Fitting a helical minibinder to a cyanobacterial Dicer dsRNA-binding fold protein

A surface that mixes aromatic rings and aliphatic side chains with charges and exposed backbone poses a double problem: a binder has to cover the greasy parts without stranding polar groups away from water. The site considered here, on a Dicer dsRNA-binding fold domain-containing protein from Cyanophyceae, is such a surface. All structures and binding changes below are computational predictions, not experimental observations.

Target sequence: MIQTLLLTSFLFISQLPTLEPKFINLKNQLENQGFQIIIELPPKRGTYGLLREADKKIWINPVVFELHIGTQTLIHEAVHAAQVCAGKGKIKTLGLNIQPSNYARPFFMRYTDVHRQDLEREAYAVQTQPNSYELAVSLLQRYCK

Starting minibinder, 91 residues: SEEERRRKRAIIAINRRVIKKQRKLIRFLRRKLRRVQGLGGDEPADPDDDLYEEGIPSHDPDVLQAEIAFFELNVTATKAEIRELEEQLAQ

Folding the sequences together gives this model.
């Protein structure tokens, strides 16, 4: 069952040029900033996407393509990439003046560490906006230049 | 144009598959939520349950409820896209 999904996900991944233009463009911009996009099961169980700051690796769980939330997931991780760039070796919040949709609160309130909670709050604040893609691109351009 | 109409019908078909897959995930999330709340019975296992366990956060009921809300919003938005495309094809 897991192998069947992974095979299906690899087939869709091998056809990335036919995927959503926003996903492809955002992936290219992240790669241009030194982030490696890895479309495999993340090392942390139970997550759709994961950014590891130390080596600038971003995992995207292949299941997100079957669920058609791949672009949304990459937008979330792109906000974390901008936070890594802004921190210049120590990830930090961007001080965004936007709020996440109320339904997303459990996703970030689960963290007891205030710094991690604030980082996730910012990612969900961007992800839940109608113009989330444009915001994520703008943040990368501003902070990763 | 005939090419444009064919493209719209293909998008509708894809969106219907998306809705079906996301509804299946919502059913899994609701079953998992009932289990962690101690309200679950012996419901039939779905063949894809192991797949969804790979992508779902921990057993936190509040997180599970947020996930359900997220996919319900996605299903609603996808239905609206189908309606818009069907309207365009009827013109």
């Amino acid at each position: 069952m897991i192998q069947t999904l992974l095979l299906t996900s690899f087939l869709f991944i091998s056809q990335l040029p036919t995927l959503e233009p926003k996903f492809i463009n955002l992936k290219n911009q992240l790669e241009n900033q030194g982030f490696q996009i890895i479309i495999e099961l993340p090392p942390k169980r139970g997550t759709y996407g994961l950014l590891r700051e130390a080596d600038k690796k971003i995992w995207i769980n292949p299941v997100v393509f079957e669920l058609h939330i791949g672009t949304q997931t990459l937008i979330h991780e792109a906000v974390h990439a901008a936070q890594v760039c802004a921190g210049k070796g120590k990830i930090k919040t961007l001080g965004l003046n936007i709020q996440p949709s109320n339904y997303a609160r459990p996703f970030f309130m689960r963290y007891t560490d205030v710094h991690r909670q604030d980082l996730e709050r910012e990612a969900y604040a961007v992800q839940t906006q109608p113009n989330s893609y444009e915001l994520a691109v703008s943040l990368l351009q501003r902070y990763c230049k | 144009s005939e090419e444009e109409r064919r493209r719209k019908r293909a998008i509708i078909a894809i969106n219907r598959r998306v809705i079906k897959k996301q509804r299946k995930l919502i059913r899994f999330l609701r079953r998992k939520l009932r289990r962690v709340q101690g309200l679950g019975g012996d419901e039939p296992a779905d063949p894809d349950d192991d797949l969804y366990e790979e992508g779902i956060p921990s057993h936190d009921p509040d997180v599970l409820q947020a996930e359900i809300a997220f996919f319900e919003l996605n299903v609603t938005a996808t239905k609206a896209e189908i309606r818009e495309l069907e309207e365009q094809l009827a013109q």

The binder's first helix lies against target E66, L67 and H68, and its second touches target V63. Its third meets target Y48, L67, I69, Y103, P106 and F107. Each variant is made from, and compared with, the baseline, meaning the best design so far.

Changing A to I at position 66 of the binder is predicted to weaken binding. The alanine, in the third helix, rests its methyl group against target P106 and F107. The isoleucine variant cannot be placed reliably, so its contacts are unknown, but a branched side chain may need more room than these rings leave. Alanine stays.

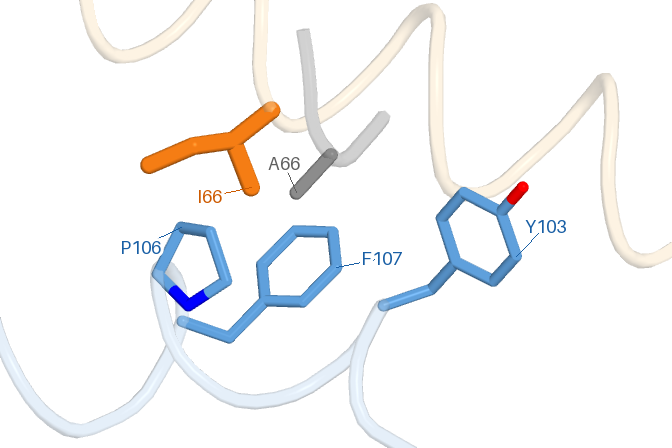
A to I at binder position 66 near target Y103, P106 and F107, with the old side chain in gray, the new one in orange and target residues in blue. The close-ups each come from a single predicted structure, whose polar contacts are dashed; some don't hold up in repeat predictions, and the text doesn't count them.

The variant with F to Y at position 71 ranks lower and is set aside. This third-helix phenylalanine nestles among target Y48, L67 and I69. No dependable arrangement emerges for tyrosine, although one plausible cost is that its hydroxyl loses water in a largely nonpolar spot without finding a hydrogen-bond partner.

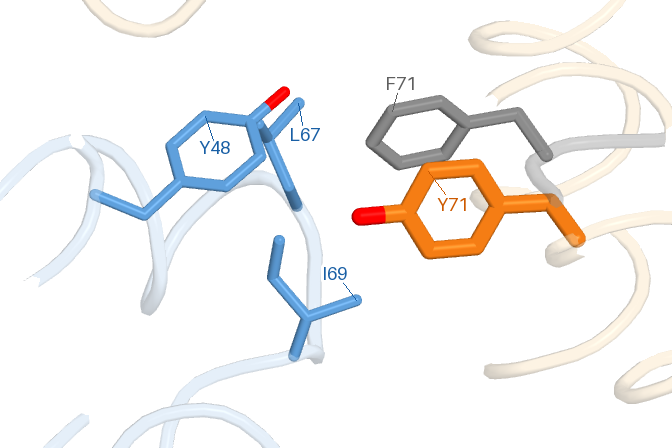
F to Y at binder position 71, with target Y48, L67 and I69.

Substituting A to T at position 69, also in the third helix, is predicted to improve binding. Alanine only grazes target Y103, whereas threonine packs against it. The somewhat larger side chain probably closes a gap beside the ring. The baseline now carries T69.

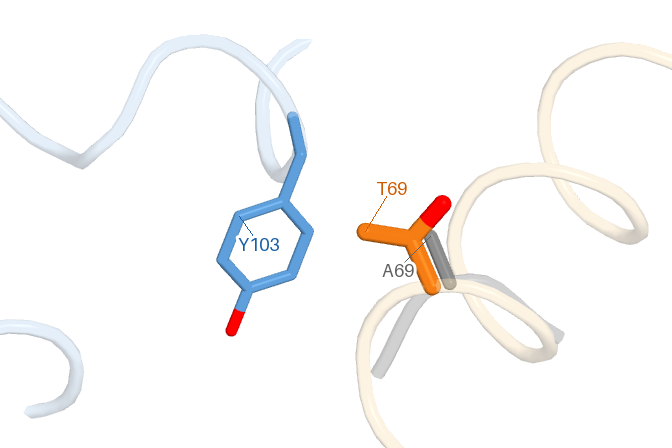
A to T at binder position 69, beside target Y103.

For K to N at position 21, the predicted effect is negative. The lysine reaches from the first helix to form a salt bridge with target E66. Asparagine, shorter and uncharged, hardly reaches that glutamate, so the lost charge pair is the likely cost. Lysine is kept.

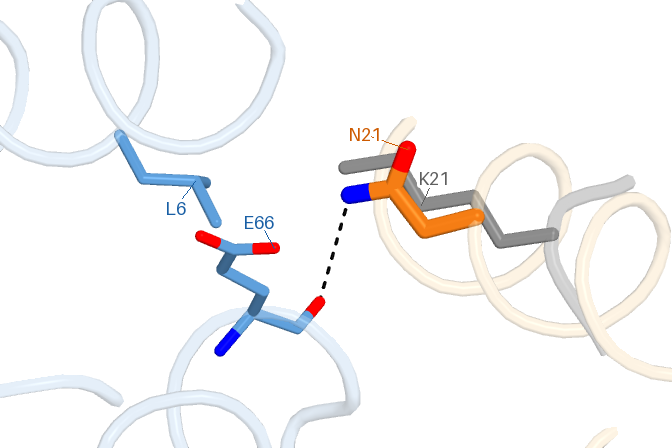
K to N at binder position 21, with target L6 and E66.

A change of A to L at position 66 is predicted to destabilize the complex greatly. Alanine's fit against target P106 and F107 gives way to a model with no trustworthy binding position. Leucine is hydrophobic and readily forms helices, which makes its size the more likely problem, as with isoleucine. The baseline is unchanged.

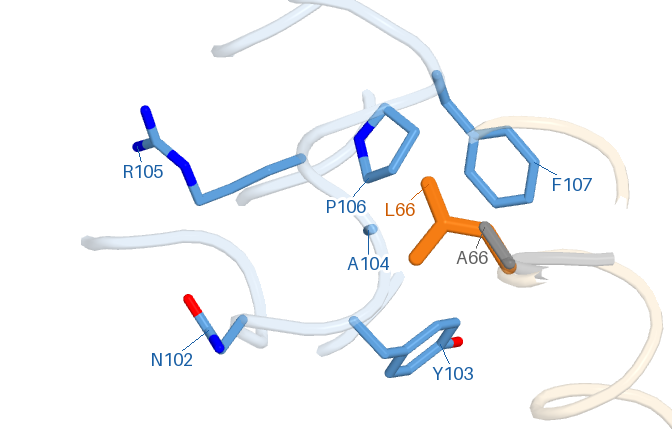
A to L at binder position 66, with the variant laid onto the baseline's pose beside target residues N102 through F107.

With K to G at position 21, the design ranks far lower and is dropped. Glycine cannot supply the salt bridge to target E66, and the variant's placement is uncertain. It also makes the backbone more flexible, so a loosened first helix could explain why it fares even worse than asparagine.

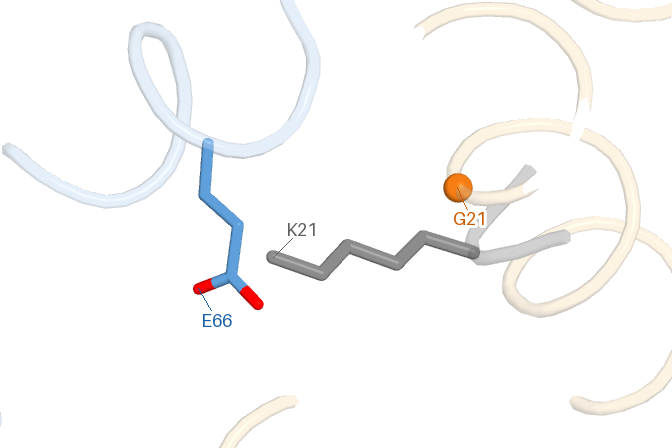
K to G at binder position 21, with target E66.

Changing F to Y at position 70 leaves predicted binding about the same. In the baseline, this third-helix ring lies against target I69, Q72 and Y103. Tyrosine keeps the packing with I69 and Y103, though not with Q72. The hydroxyl seems tolerable here, unlike at binder position 71, but offers no clear advantage, so phenylalanine remains.

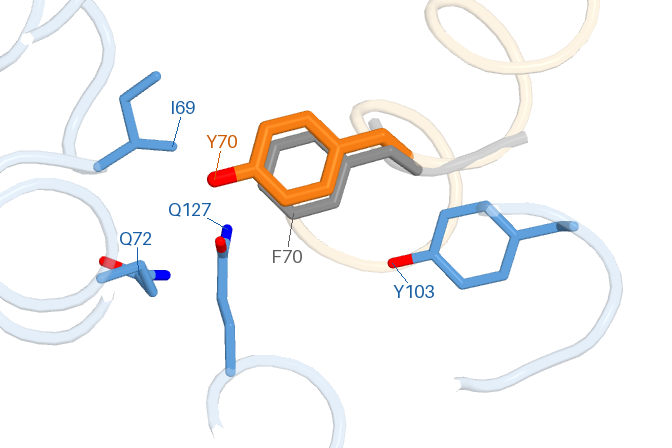
F to Y at binder position 70, among target I69, Q72, Y103 and Q127.

The substitution E to I at position 67 is predicted to impair binding. Both side chains contact target F107 from the third helix, but with isoleucine the binder shifts on the target. Glutamate can pack through its flexible methylene groups, and a side chain branched next to the backbone may fit that space less easily. Glutamate is retained.

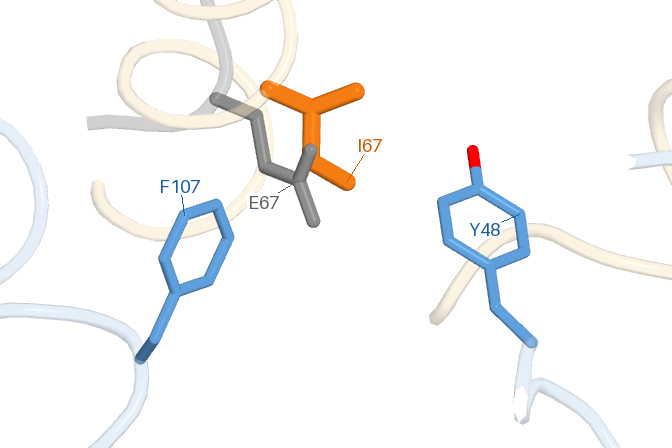
E to I at binder position 67, with target Y48 and F107.

Combining D to L at position 62 with F to E at position 70 has a strongly negative predicted effect. In the baseline's third helix, D62 touches target P106, while F70 covers target I69, Q72 and Y103. The variant yields no reliable complex and is discarded. Putting a charge where an aromatic ring packs is a reasonable suspect, but the two substitutions cannot be judged separately.

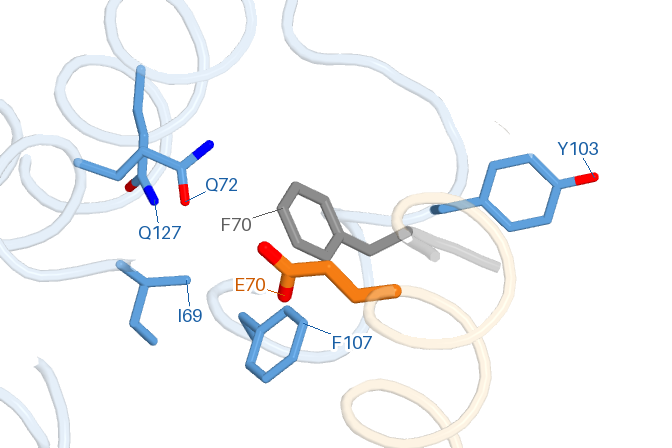
F to E at binder position 70, with target I69, Q72, Y103, F107 and Q127.

A change of E to S at position 54, in the second helix, is predicted to strengthen binding. Glutamate makes only glancing contact with target R45 and G46. With serine, the binder's backbone hydrogen-bonds to the backbone of target G46 and T47, and the residue also forms hydrogen bonds with target N61. A small polar side chain apparently lets the main chains approach closely enough to pair. S54 joins the baseline.

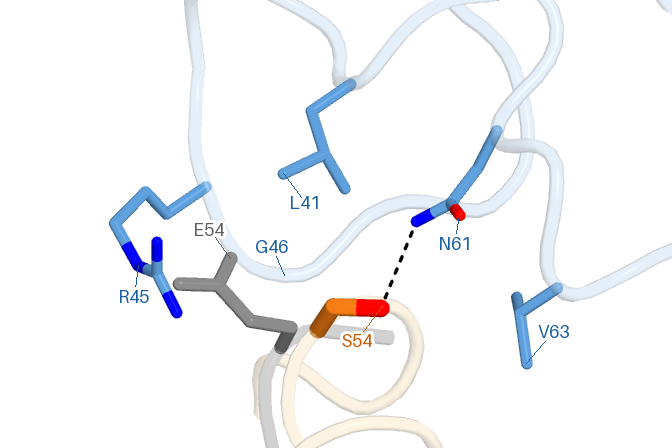
E to S at binder position 54, near target R45, G46 and N61.

The variant carrying L to V at position 73 ranks lower. Leucine extends from the third helix onto target Y103, but valine, one carbon shorter, scarcely meets it. As at binder position 69, reaching this tyrosine appears to matter. Leucine stays.

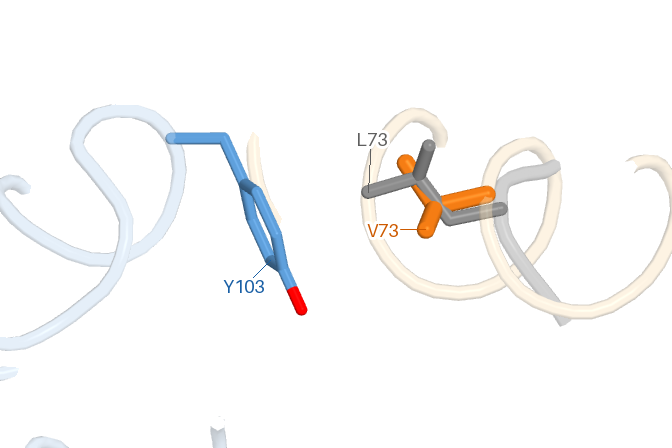
L to V at binder position 73, beside target Y103.

Substituting E to V at position 67 is predicted to weaken binding, so glutamate is again kept. Both residues lie against target F107, and the contacts alone do not explain the result. Valine shares isoleucine's branching near the backbone and its lack of a polar tip, either of which could be responsible.

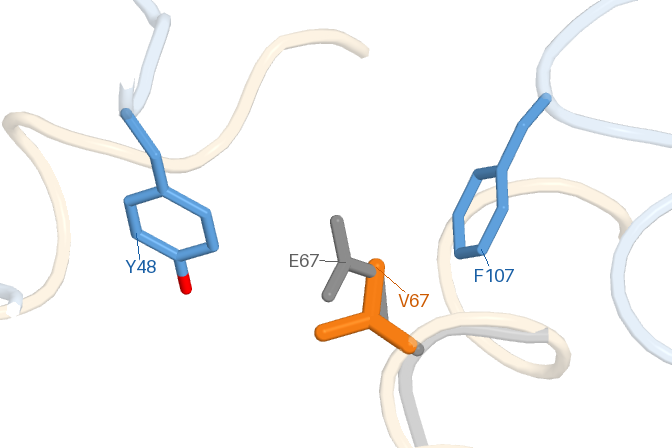
E to V at binder position 67, with target Y48 and F107.

Together, S to Q at position 54 and D to I at position 62 are predicted to impair binding severely. Glutamine touches target L41 but gives up the hydrogen bonds to target G46, T47 and N61. Isoleucine contacts target P106 as aspartate does, although the neighboring binder V63 loses its contact with that proline. The lost hydrogen bonds fit a need for a small residue at position 54, but either substitution may contribute. Neither is carried forward.

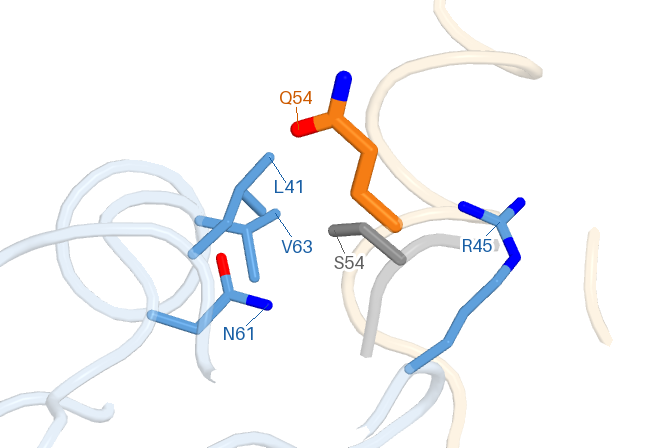
S to Q at binder position 54, with target L41, R45, N61 and V63.

The variant with Q to L at position 22 and A to F at position 66 ranks far lower. In the baseline, Q22 of the first helix hydrogen-bonds to the backbone of target L67, and binder A66 sits against target P106 and F107. The new complex is too uncertain for its contacts to be read. Leucine's side chain cannot make that hydrogen bond, and phenylalanine probably overfills the alanine's space, so either could be at fault. The baseline keeps both original residues.

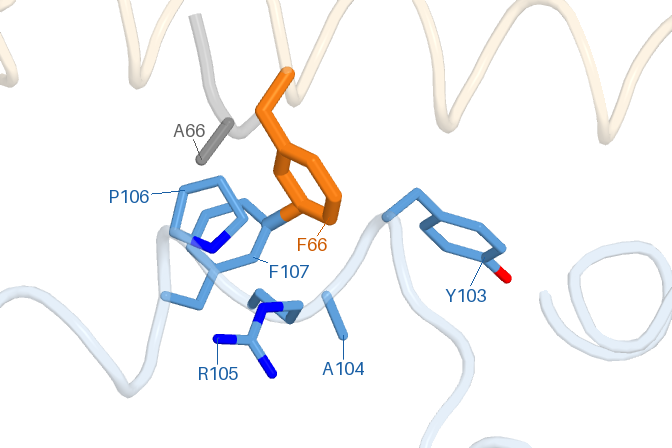
A to F at binder position 66, with target residues Y103 through F107.

Pairing L to V at position 25 with G to L at position 55 is predicted to stabilize the complex. In the first helix, valine preserves leucine's contact with target L67. In the second, glycine only skims target G46, T47, Y48, N61 and V63, whereas the new leucine settles against Y48 and V63.

The interface also adjusts elsewhere. Binder P57 gains contact with target R45, and binder E67 and F71 with target Y48. Binder K21 loses its packing against target E66, binder L51 leaves target V63, and binder S54 loses its backbone hydrogen bond to target T47. Better coverage around Y48 plausibly outweighs these losses, though neither substitution is tested alone. Both enter the baseline.

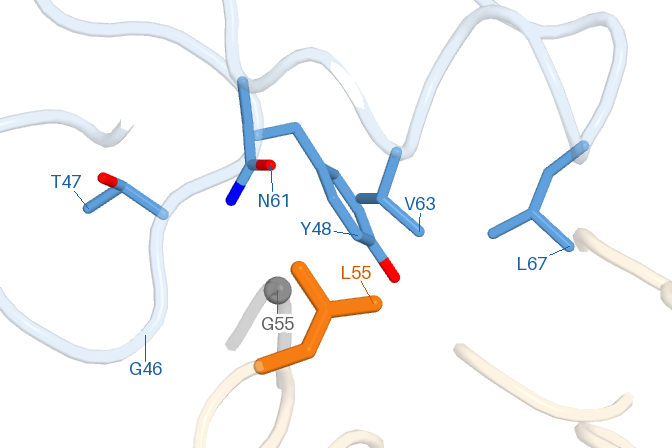
G to L at binder position 55, with target G46, T47, Y48, N61, V63 and L67.

For E to L at position 81, the predicted effect is negative. This third-helix glutamate lies against target H68 and hydrogen-bonds to it, while leucine makes no consistent contact with the target. Binder T78 also loses its contact with H68, and binder P57 with target R45. The polar link may help hold this end of the helix in place, and glutamate stays.

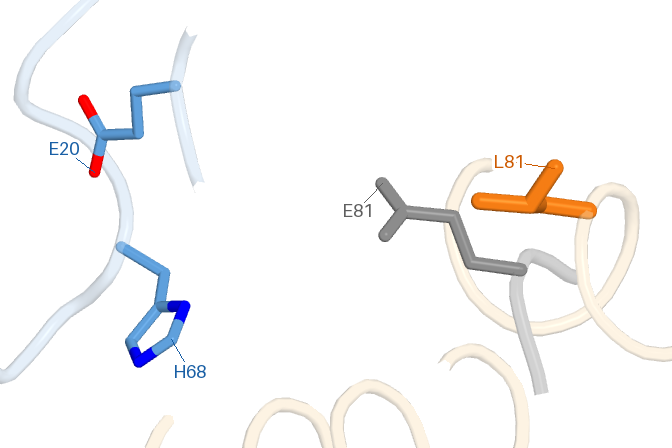
E to L at binder position 81, with target E20 and H68.

The best design overall carries L to V at position 25, E to S at position 54, G to L at position 55 and A to T at position 69. It ranks far higher than the start, and its interface is predicted with confidence.

Final minibinder: SEEERRRKRAIIAINRRVIKKQRKVIRFLRRKLRRVQGLGGDEPADPDDDLYESLIPSHDPDVLQAEITFFELNVTATKAEIRELEEQLAQ

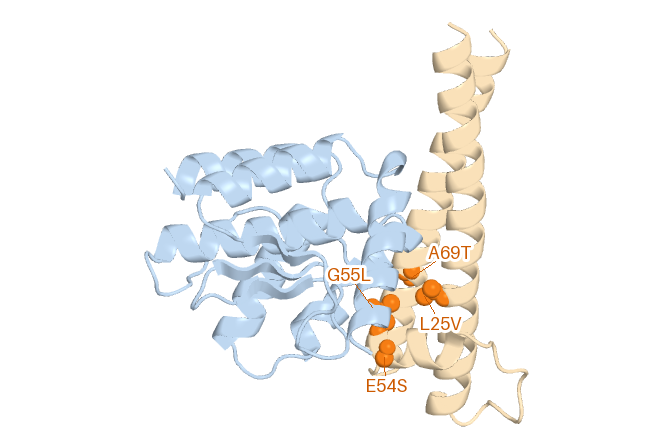
The whole final complex, with the target in pale blue, the binder in pale orange and the side chains that differ from the start as orange spheres.

The predictions favor a binder whose third helix matches the target's nonpolar surface in size as well as chemistry. That means phenylalanine at binder position 71 against target Y48, L67 and I69, an aromatic ring at position 70, and a small alanine at position 66 against target P106 and F107. Target Y103 is better covered with threonine at binder position 69 and leucine at 73 than with the smaller residues tried. Leucine at binder position 55, tested only alongside valine at 25, extends the packing over target Y48 and V63.

Around this core, the predictions favor specific polar partners: binder K21 for the salt bridge to target E66, a small S54 for backbone pairing with target G46, and binder E81 for target H68. In the final model, binder Q22 also hydrogen-bonds to the backbone of target L67, and binder E67 to target Y48. The choices to avoid on the binder are bulk at position 66, long side chains at 54, a hydroxyl at 71, probably a charge at 70, loss of the positive charge at 21, and branched nonpolar replacements for the glutamates at 67 and 81.